# Side-chain replacements in a minibinder against a HEPN domain protein

The starting design is a 65-residue minibinder that lays two helices against a largely helical surface of its target, a MAE-28990/MAE-18760-like HEPN domain-containing protein from Eubacteriales. All structures and binding effects described here are inferred by computation, not observed experimentally.

Target sequence: MLFDEIKNELTRKVCELKLWLANIDERNQYCNITKGLYFVYMYGIYEETIRQVVSTTIDELNNADVKLDECAYELYSLIFSDEYDGMYNVGNEHKWEKRWKLSDKMINNPKVVISHDMMPTDGKNIRYKQLKSIANSFGMKENVLPRNEIGGYIQEMVDNRNYIAHGNKTPKEVGRNFTILDLKNRCDYMEEVCNYVIAEYEAYIQERKYLRR

Starting design: MSHKMTLPEFLESLQRVRKLLEPFYKHGGFKKNKKDLKALIKIVKELEKEIEKDIAKQKAAKKSS

Co-folded model of the target and the binder:
Amino acid sequence: MLFDEIKNELTRKVCELKLWLANIDERNQYCNITKGLYFVYMYGIYEETIRQVVSTTIDELNNADVKLDECAYELYSLIFSDEYDGMYNVGNEHKWEKRWKLSDKMINNPKVVISHDMMPTDGKNIRYKQLKSIANSFGMKENVLPRNEIGGYIQEMVDNRNYIAHGNKTPKEVGRNFTILDLKNRCDYMEEVCNYVIAEYEAYIQERKYLRR
Amino acid sequence: MSHKMTLPEFLESLQRVRKLLEPFYKHGGFKKNKKDLKALIKIVKELEKEIEKDIAKQKAAKKSS
């Protein structure tokens, strides 16, 4: 249905990750390197899935033919993102022009349009805080994680991916700290968060939570 | 556990990781993450080269035996 393609791709990629783990030979000279790179792959799937959920939700909103005065007030942060950024980035000479343009948009009461590549994460990796920022931007009041303890595992995944990317640790140095069972559990936690996020945003669209009230 | 990953299979798996990262696998990446993605892709490519060398060594050893 609405998010079925995202669900199917997530399932396929998670199965691929689990097969990768199932075939690691502990005696192989590349075992610890593989375990470290596992965090890189997990985060890639996680980020892509969350981005796809947000992009699909935005596309649905843009096609819902909802006017500015009908939508939830929380959506204004997304709708006026360009206007807000314009006001921050211009010199004093032009800031009043940007303010007036924002007011003019409200007066004209246009259809809701949000940039389909919008991610209200300040360009940061998607931890709990970024999941919350996304939810707040859509006006969602539900918990952003299915269980509180998973936030620490998402933080761990992001941290280990960043250690590798920034050269703080090699893949081997990261990987030697984890057993195969540890990584299987981390993959399950990542999948659980992704499935929860998919379900929450699917319900958001189906129940038309983007409308006022 | 019936099957252990061979070096060619491991190389193929790393190539799939690189495809995920390069460049913004399918739908692009975050603009501010470009530096990180480039670094991660470089790490994976360097490892691919090492594994290709090990595969070539295995083939050479088999022919010498």

Binder helix 1 runs across target Tyr30, Trp20 and Tyr41 toward Gly44. After a connecting loop, helix 2 returns past target Arg161, Ala165 and Ile164 to Gln29 and Tyr30. The contacts are mostly hydrophobic, with polar links from binder Arg16, Asp36 and Asp54. Every replacement is in the binder, and each mutant is compared with the working design, the best sequence up to that point.

## 1. Leu40His

Leu40His is a poorer predicted binder than the starting design. The helix 2 leucine nestles among target Val40, Arg161, Ile164 and Ala165, whereas the mutant cannot be placed reliably. A polar imidazole probably suits this mostly nonpolar patch badly, and Leu40 stays.

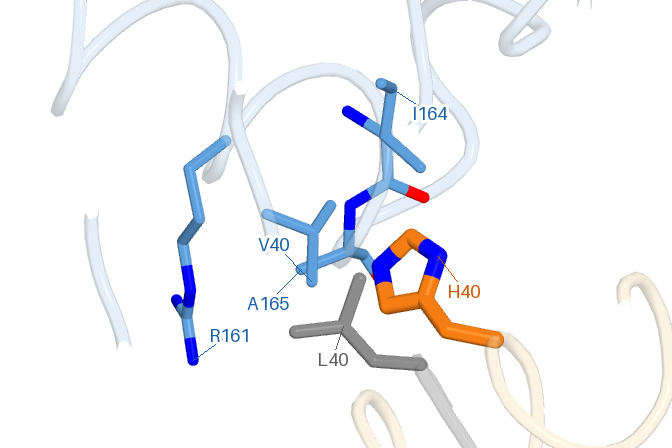
Leu40His, with the old side chain in gray, the new one in orange, and target Val40, Arg161, Ile164 and Ala165 in blue. Each close-up shows one of several predicted models, with close polar atoms joined by dashes; the discussion ignores those that don't recur across predictions.

## 2. Asp54Arg

Asp54Arg is predicted to impair binding and is dropped. Late in helix 2, the aspartate hydrogen-bonds to target Gln29 and Tyr30. A long, positive side chain may be hard to accommodate there, although the modelled complex is too uncertain to show a cause.

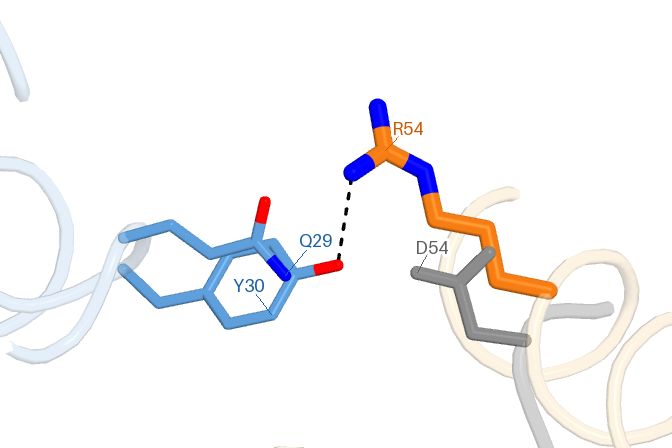
Asp54Arg beside target Gln29 and Tyr30.

## 3. Leu20Phe

Leu20Phe outperforms the starting design in silico and becomes the working design. The helix 1 leucine meets target Tyr41 and Gly44; phenylalanine keeps these partners and extends to Lys13 and Ile45. Glycine's lack of a side chain plausibly leaves room for the ring, whose wider coverage appears useful in this background. Elsewhere, binder Leu40 loses contact with target Arg161.

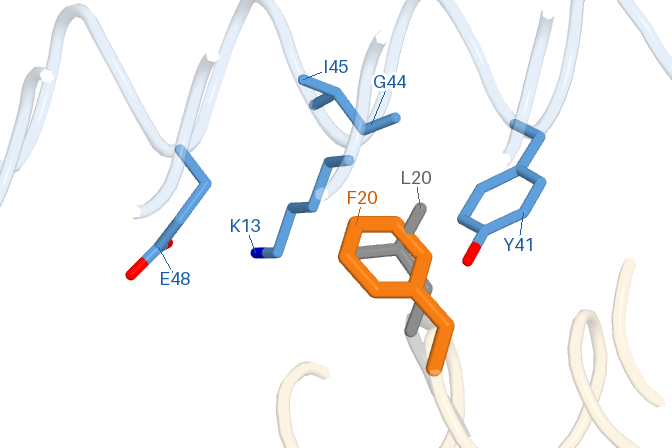
Leu20Phe among target Lys13, Tyr41, Gly44, Ile45 and Glu48.

## 4. Met5Trp

Met5Trp is predicted to be neutral, so methionine remains. This N-terminal loop position trades contact with target Ile24 for Trp20 and Asn23, while binder Lys4 gains contacts with target Ala22 and Asn23. The backbone-to-backbone hydrogen bond with target Asn23 persists, which may explain why the side chain matters little.

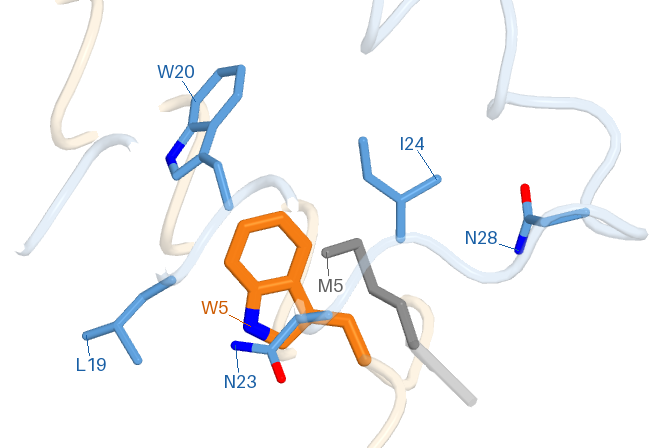
Met5Trp near target Trp20, Asn23 and Ile24.

## 5. Phe30Asn

Phe30Asn scores about level with the working design and is not kept. In the connecting loop, phenylalanine only grazes target Glu47, and asparagine only brushes target Gly123. Neither appears to contribute much to the interface.

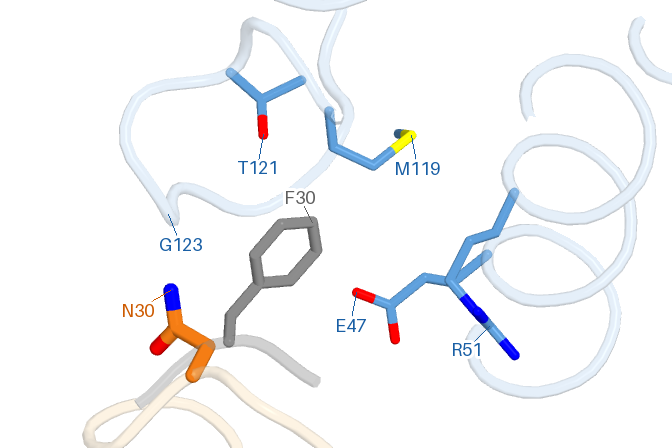
Phe30Asn with target Glu47, Arg51, Met119 and Gly123.

## 6. Ser13Asn

Predicted binding is essentially unchanged by Ser13Asn, and serine is retained. Both small polar residues rest against target Trp20 from helix 1, and the amide finds no additional partner.

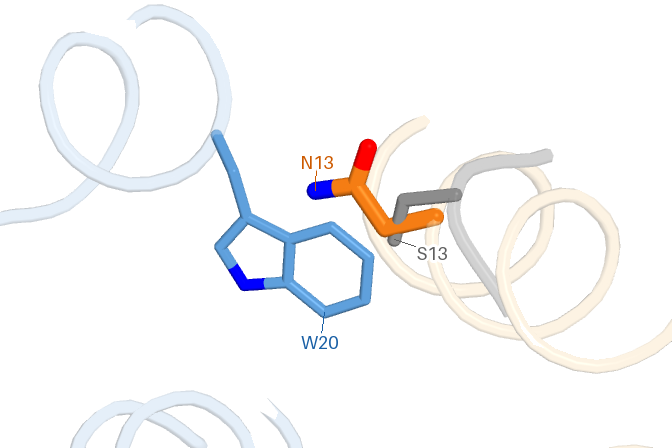
Ser13Asn next to target Trp20.

## 7. Phe10Tyr

Phe10Tyr is predicted to improve binding and is carried forward. The helix 1 phenylalanine lies against target Tyr30. Tyrosine preserves that contact, adds target Asn28 and Thr34, and hydrogen-bonds to the backbone of target Asp25. Its hydroxyl seems to suit a site where an aromatic surface borders polar groups.

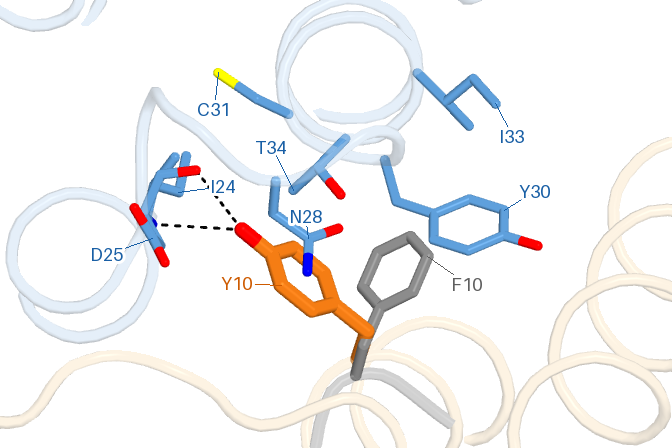
Phe10Tyr among target Asp25, Asn28, Tyr30 and Thr34.

## 8. Leu7Arg + Arg16Leu

Leu7Arg + Arg16Leu scores far below the working design and is discarded. Before the replacements, both in helix 1, Leu7 lies against target Tyr30 while Arg16 only skims target Glu16 and Tyr41. Putting a charge in place of the hydrophobic Leu7 contact is a plausible cause, but the mutant has no dependable bound model and neither replacement is tested alone.

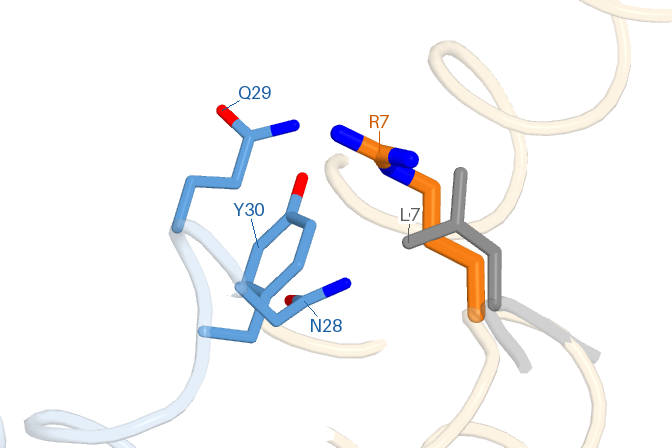
Leu7Arg, with the mutant laid onto the earlier design's pose, near target Asn28, Gln29 and Tyr30.

## 9. Val17Leu + Pro23Ser

Val17Leu + Pro23Ser is a better predicted binder, and both helix 1 replacements enter the working design. Position 17 contacts target Trp20 and Tyr41 before and after, and position 23 has no consistent partner in either form. Binder Phe24 gains contact with target Gly44, as does binder Leu47 with target Tyr30. Leucine may fill the space by the aromatic rings more fully, and removing proline may relax the helix, but the contributions cannot be separated.

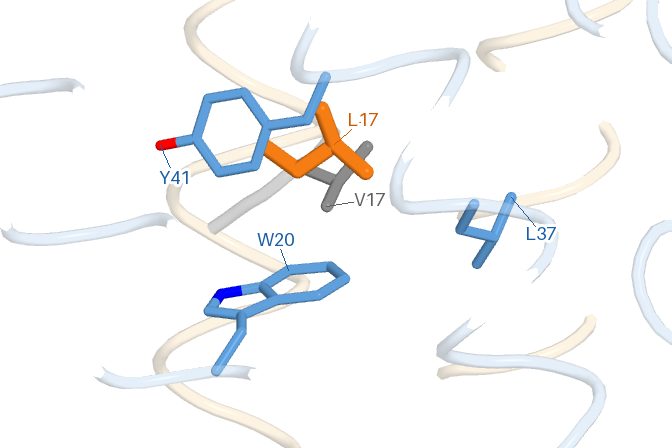
Val17Leu beside target Trp20, Leu37 and Tyr41.

## 10. Tyr10Phe + Asp36His

Tyr10Phe + Asp36His is predicted to be strongly deleterious and is rejected. Position 10 keeps target Tyr30 but loses its packing and hydrogen bond with target Thr34. In helix 2, His36 hydrogen-bonds to target Arg161 and His166 but lacks the aspartate's salt bridge to Arg161. Binder Asp54 also loses its hydrogen bond to target Gln29. Mutant 7 suggests that removing the hydroxyl accounts for part of the decline; the histidine's share is unresolved.

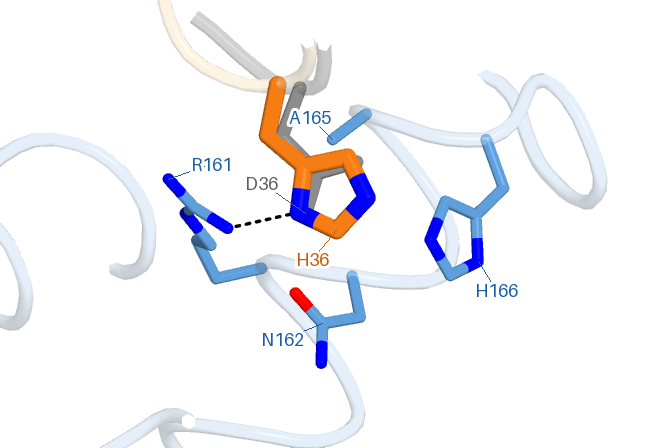
Asp36His with target Arg161, Asn162, Ala165 and His166.

## 11. Phe30Val + Glu50Asp

In silico, Phe30Val + Glu50Asp performs much like the working design, which stands. Loop position 30 remains marginal, brushing target Arg51 and Met119 before and Arg51 and Gly123 after. In helix 2, either acidic residue at position 50 scarcely reaches target Tyr30.

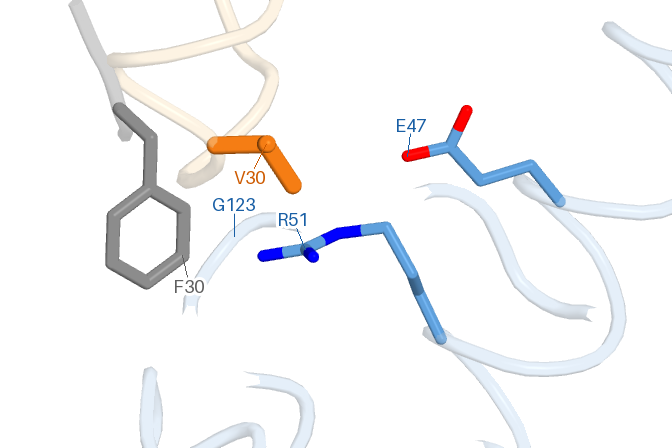
Phe30Val, with the old binder laid onto the new pose, near target Glu47, Arg51 and Gly123.

## 12. Met5Tyr + Asp36Tyr

Met5Tyr + Asp36Tyr has a neutral predicted effect and is not adopted. Tyr5 reproduces methionine's contacts with target Trp20 and Asn23, including the backbone hydrogen bond. Tyr36 gives up the salt bridge to target Arg161 and lies against Ala165 and His166. Binder Lys4 gains target Ala22 and Asn23, and binder Phe24 shifts from target Gly44 to Glu47. The salt bridge thus appears dispensable here, perhaps because new contacts compensate.

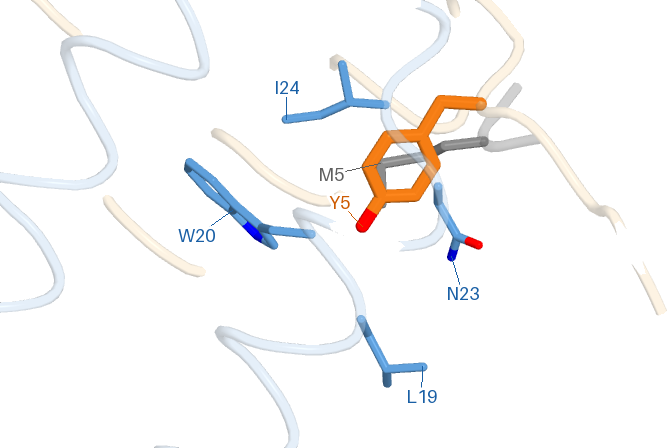
Met5Tyr near target Leu19, Trp20, Asn23 and Ile24.

## 13. Phe20Val + Leu40Val

Phe20Val + Leu40Val underperforms in silico and is set aside. Phe20 spans target Lys13, Tyr41, Gly44, Ile45 and Glu48, whereas valine hardly reaches Tyr41. At binder position 40, valine keeps target Val40 and Ala165 but loses Ile164. The shorter side chains probably leave the interface underfilled, despite a new hydrogen bond from binder Ser13 to target Trp20. Either or both could be responsible.

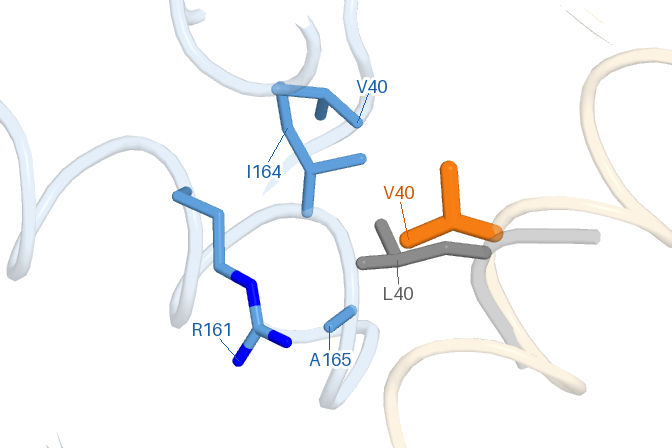
Leu40Val among target Val40, Arg161, Ile164 and Ala165.

## 14. Phe24Asn + Phe30Ser

Phe24Asn + Phe30Ser is predicted to be beneficial, and both replacements are kept. In helix 1, Asn24 retains only a trace of phenylalanine's contact with target Gly44 and Glu48. In the loop, where Phe30 grazes target Arg51 and Met119, serine settles against target Gly123 and hydrogen-bonds to its backbone. That bond is a plausible source of the gain, though no mutant isolates it. Meanwhile, binder Leu17 exchanges target Trp20 for Leu37, and binder Leu47 loses target Tyr30.

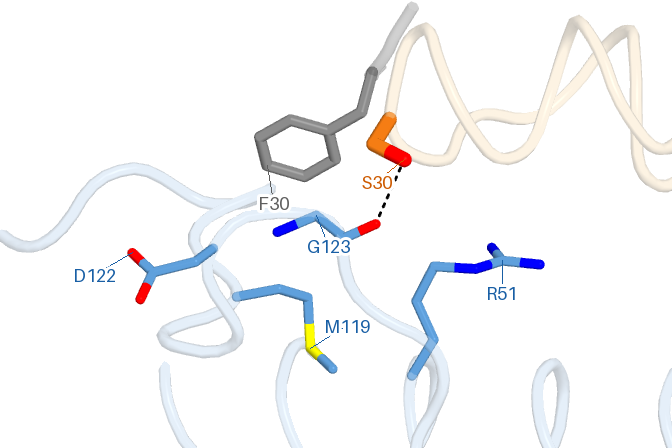
Phe30Ser with target Arg51, Met119, Asp122 and Gly123.

## 15. Lys32Thr + Asp54Ala

Lys32Thr + Asp54Ala leaves predicted binding about the same, and neither helix 2 replacement is retained. Position 32 stays at the fringe of target Gly123. Ala54 forfeits the hydrogen bonds to target Gln29 and Tyr30, while binder Tyr10 moves from target Asp25 and Asn28 to Tyr30 and Thr34. This tolerance suggests that mutant 2 suffers more from introducing arginine than from losing aspartate.

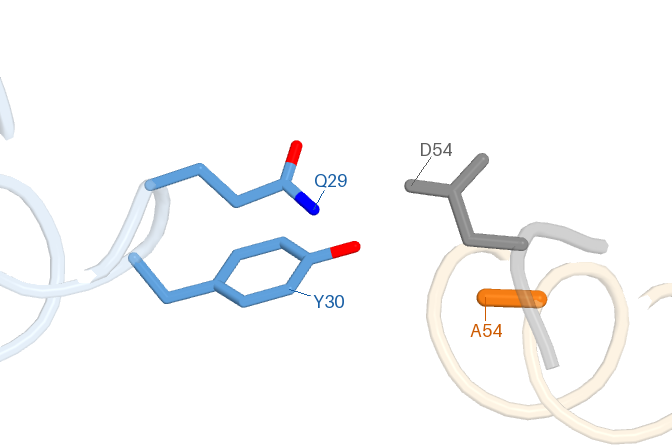
Asp54Ala beside target Gln29 and Tyr30.

## 16. Phe20Leu

The reversion Phe20Leu scores on a par with the working design, so phenylalanine stays. Leucine holds target Tyr41 and Gly44 but releases Lys13, Ile45 and Glu48, and binder Asp36 loses packing against target Arg161. However, binder Tyr10 and Leu17 gain target Tyr30 and Val40, respectively, and binder Ser23 hydrogen-bonds to target Glu48. These adjustments may offset the loss, suggesting that the advantage in mutant 3 depends on the surrounding sequence.

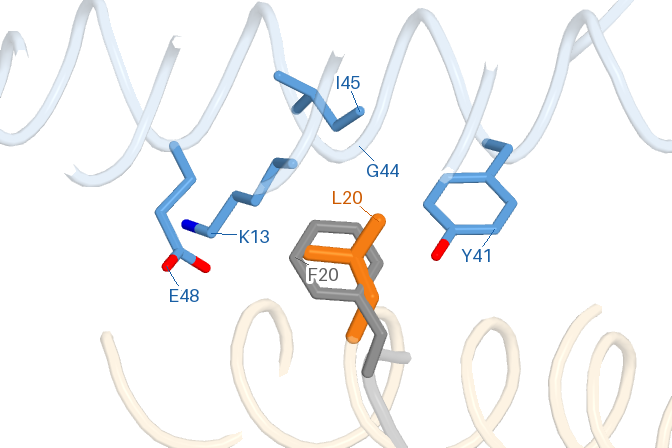
Phe20Leu among target Lys13, Tyr41, Gly44, Ile45 and Glu48.

## 17. Asp36Trp + Ile51Val

Asp36Trp + Ile51Val is predicted to be neutral and is not carried forward. Trp36 loses the salt bridge to target Arg161 but covers Ala165 and His166, keeping a hydrogen bond to the latter. Further along helix 2, Val51 meets target Tyr30 as isoleucine does. Binder Tyr10 again shifts to target Tyr30 and Thr34, and binder Asn24 hydrogen-bonds to target Glu48. As in mutant 12, a large ring may substitute for the charge pair.

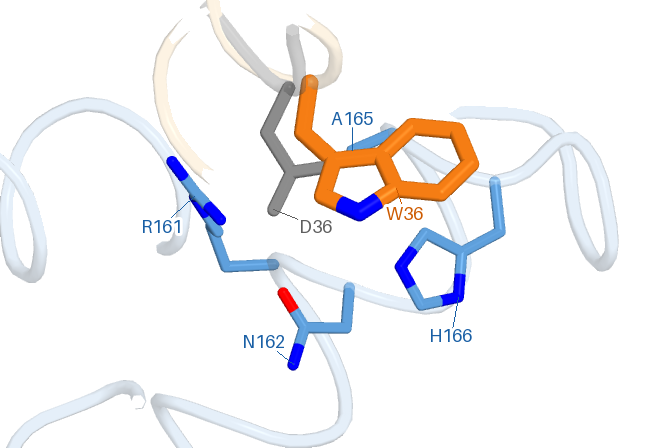
Asp36Trp with target Arg161, Asn162, Ala165 and His166.

## What the target favors

The best design overall is mutant 14, a far better predicted binder than the start. It carries Phe10Tyr + Val17Leu + Leu20Phe + Pro23Ser + Phe24Asn + Phe30Ser.

Final design: MSHKMTLPEYLESLQRLRKFLESNYKHGGSKKNKKDLKALIKIVKELEKEIEKDIAKQKAAKKSS

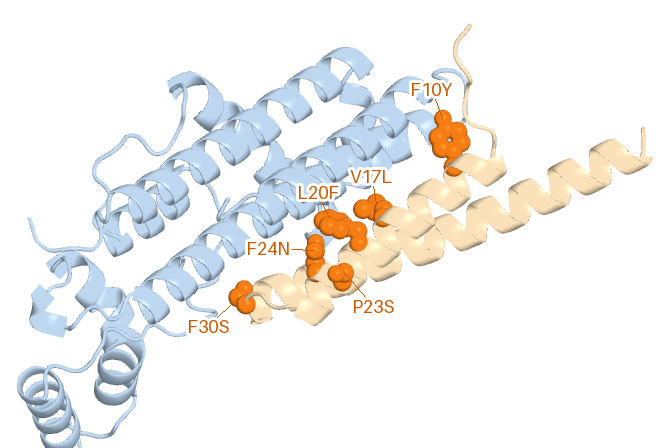
The final complex, with the target in pale blue, the binder in pale orange, and side chains that differ from the start as orange spheres.

The predictions favor a well-filled hydrophobic center: binder Leu17 against target Leu37 and Tyr41, phenylalanine (or, in the final background, leucine) at position 20 over target Tyr41 and Gly44, and binder Leu40 among target Val40, Ile164 and Ala165. Nonpolar residues at binder positions 7 and 51 flank target Tyr30.

Around this center, they favor hydroxyls within reach of the target's polar groups. The clearest case is binder Tyr10, near target Asp25 and Thr34. Binder Ser30, at target Gly123, is supported only together with Asn24, just as Leu17 is only together with Ser23. Binder positions 5 and 13 tolerate the alternatives tried, and in paired mutants position 36 accepts tyrosine or tryptophan and position 54 accepts alanine.

The predictions disfavor histidine at binder position 40, arginine at 54, and shrinking both 20 and 40 to valine. The pairs Leu7Arg + Arg16Leu and Tyr10Phe + Asp36His carry the largest predicted penalties.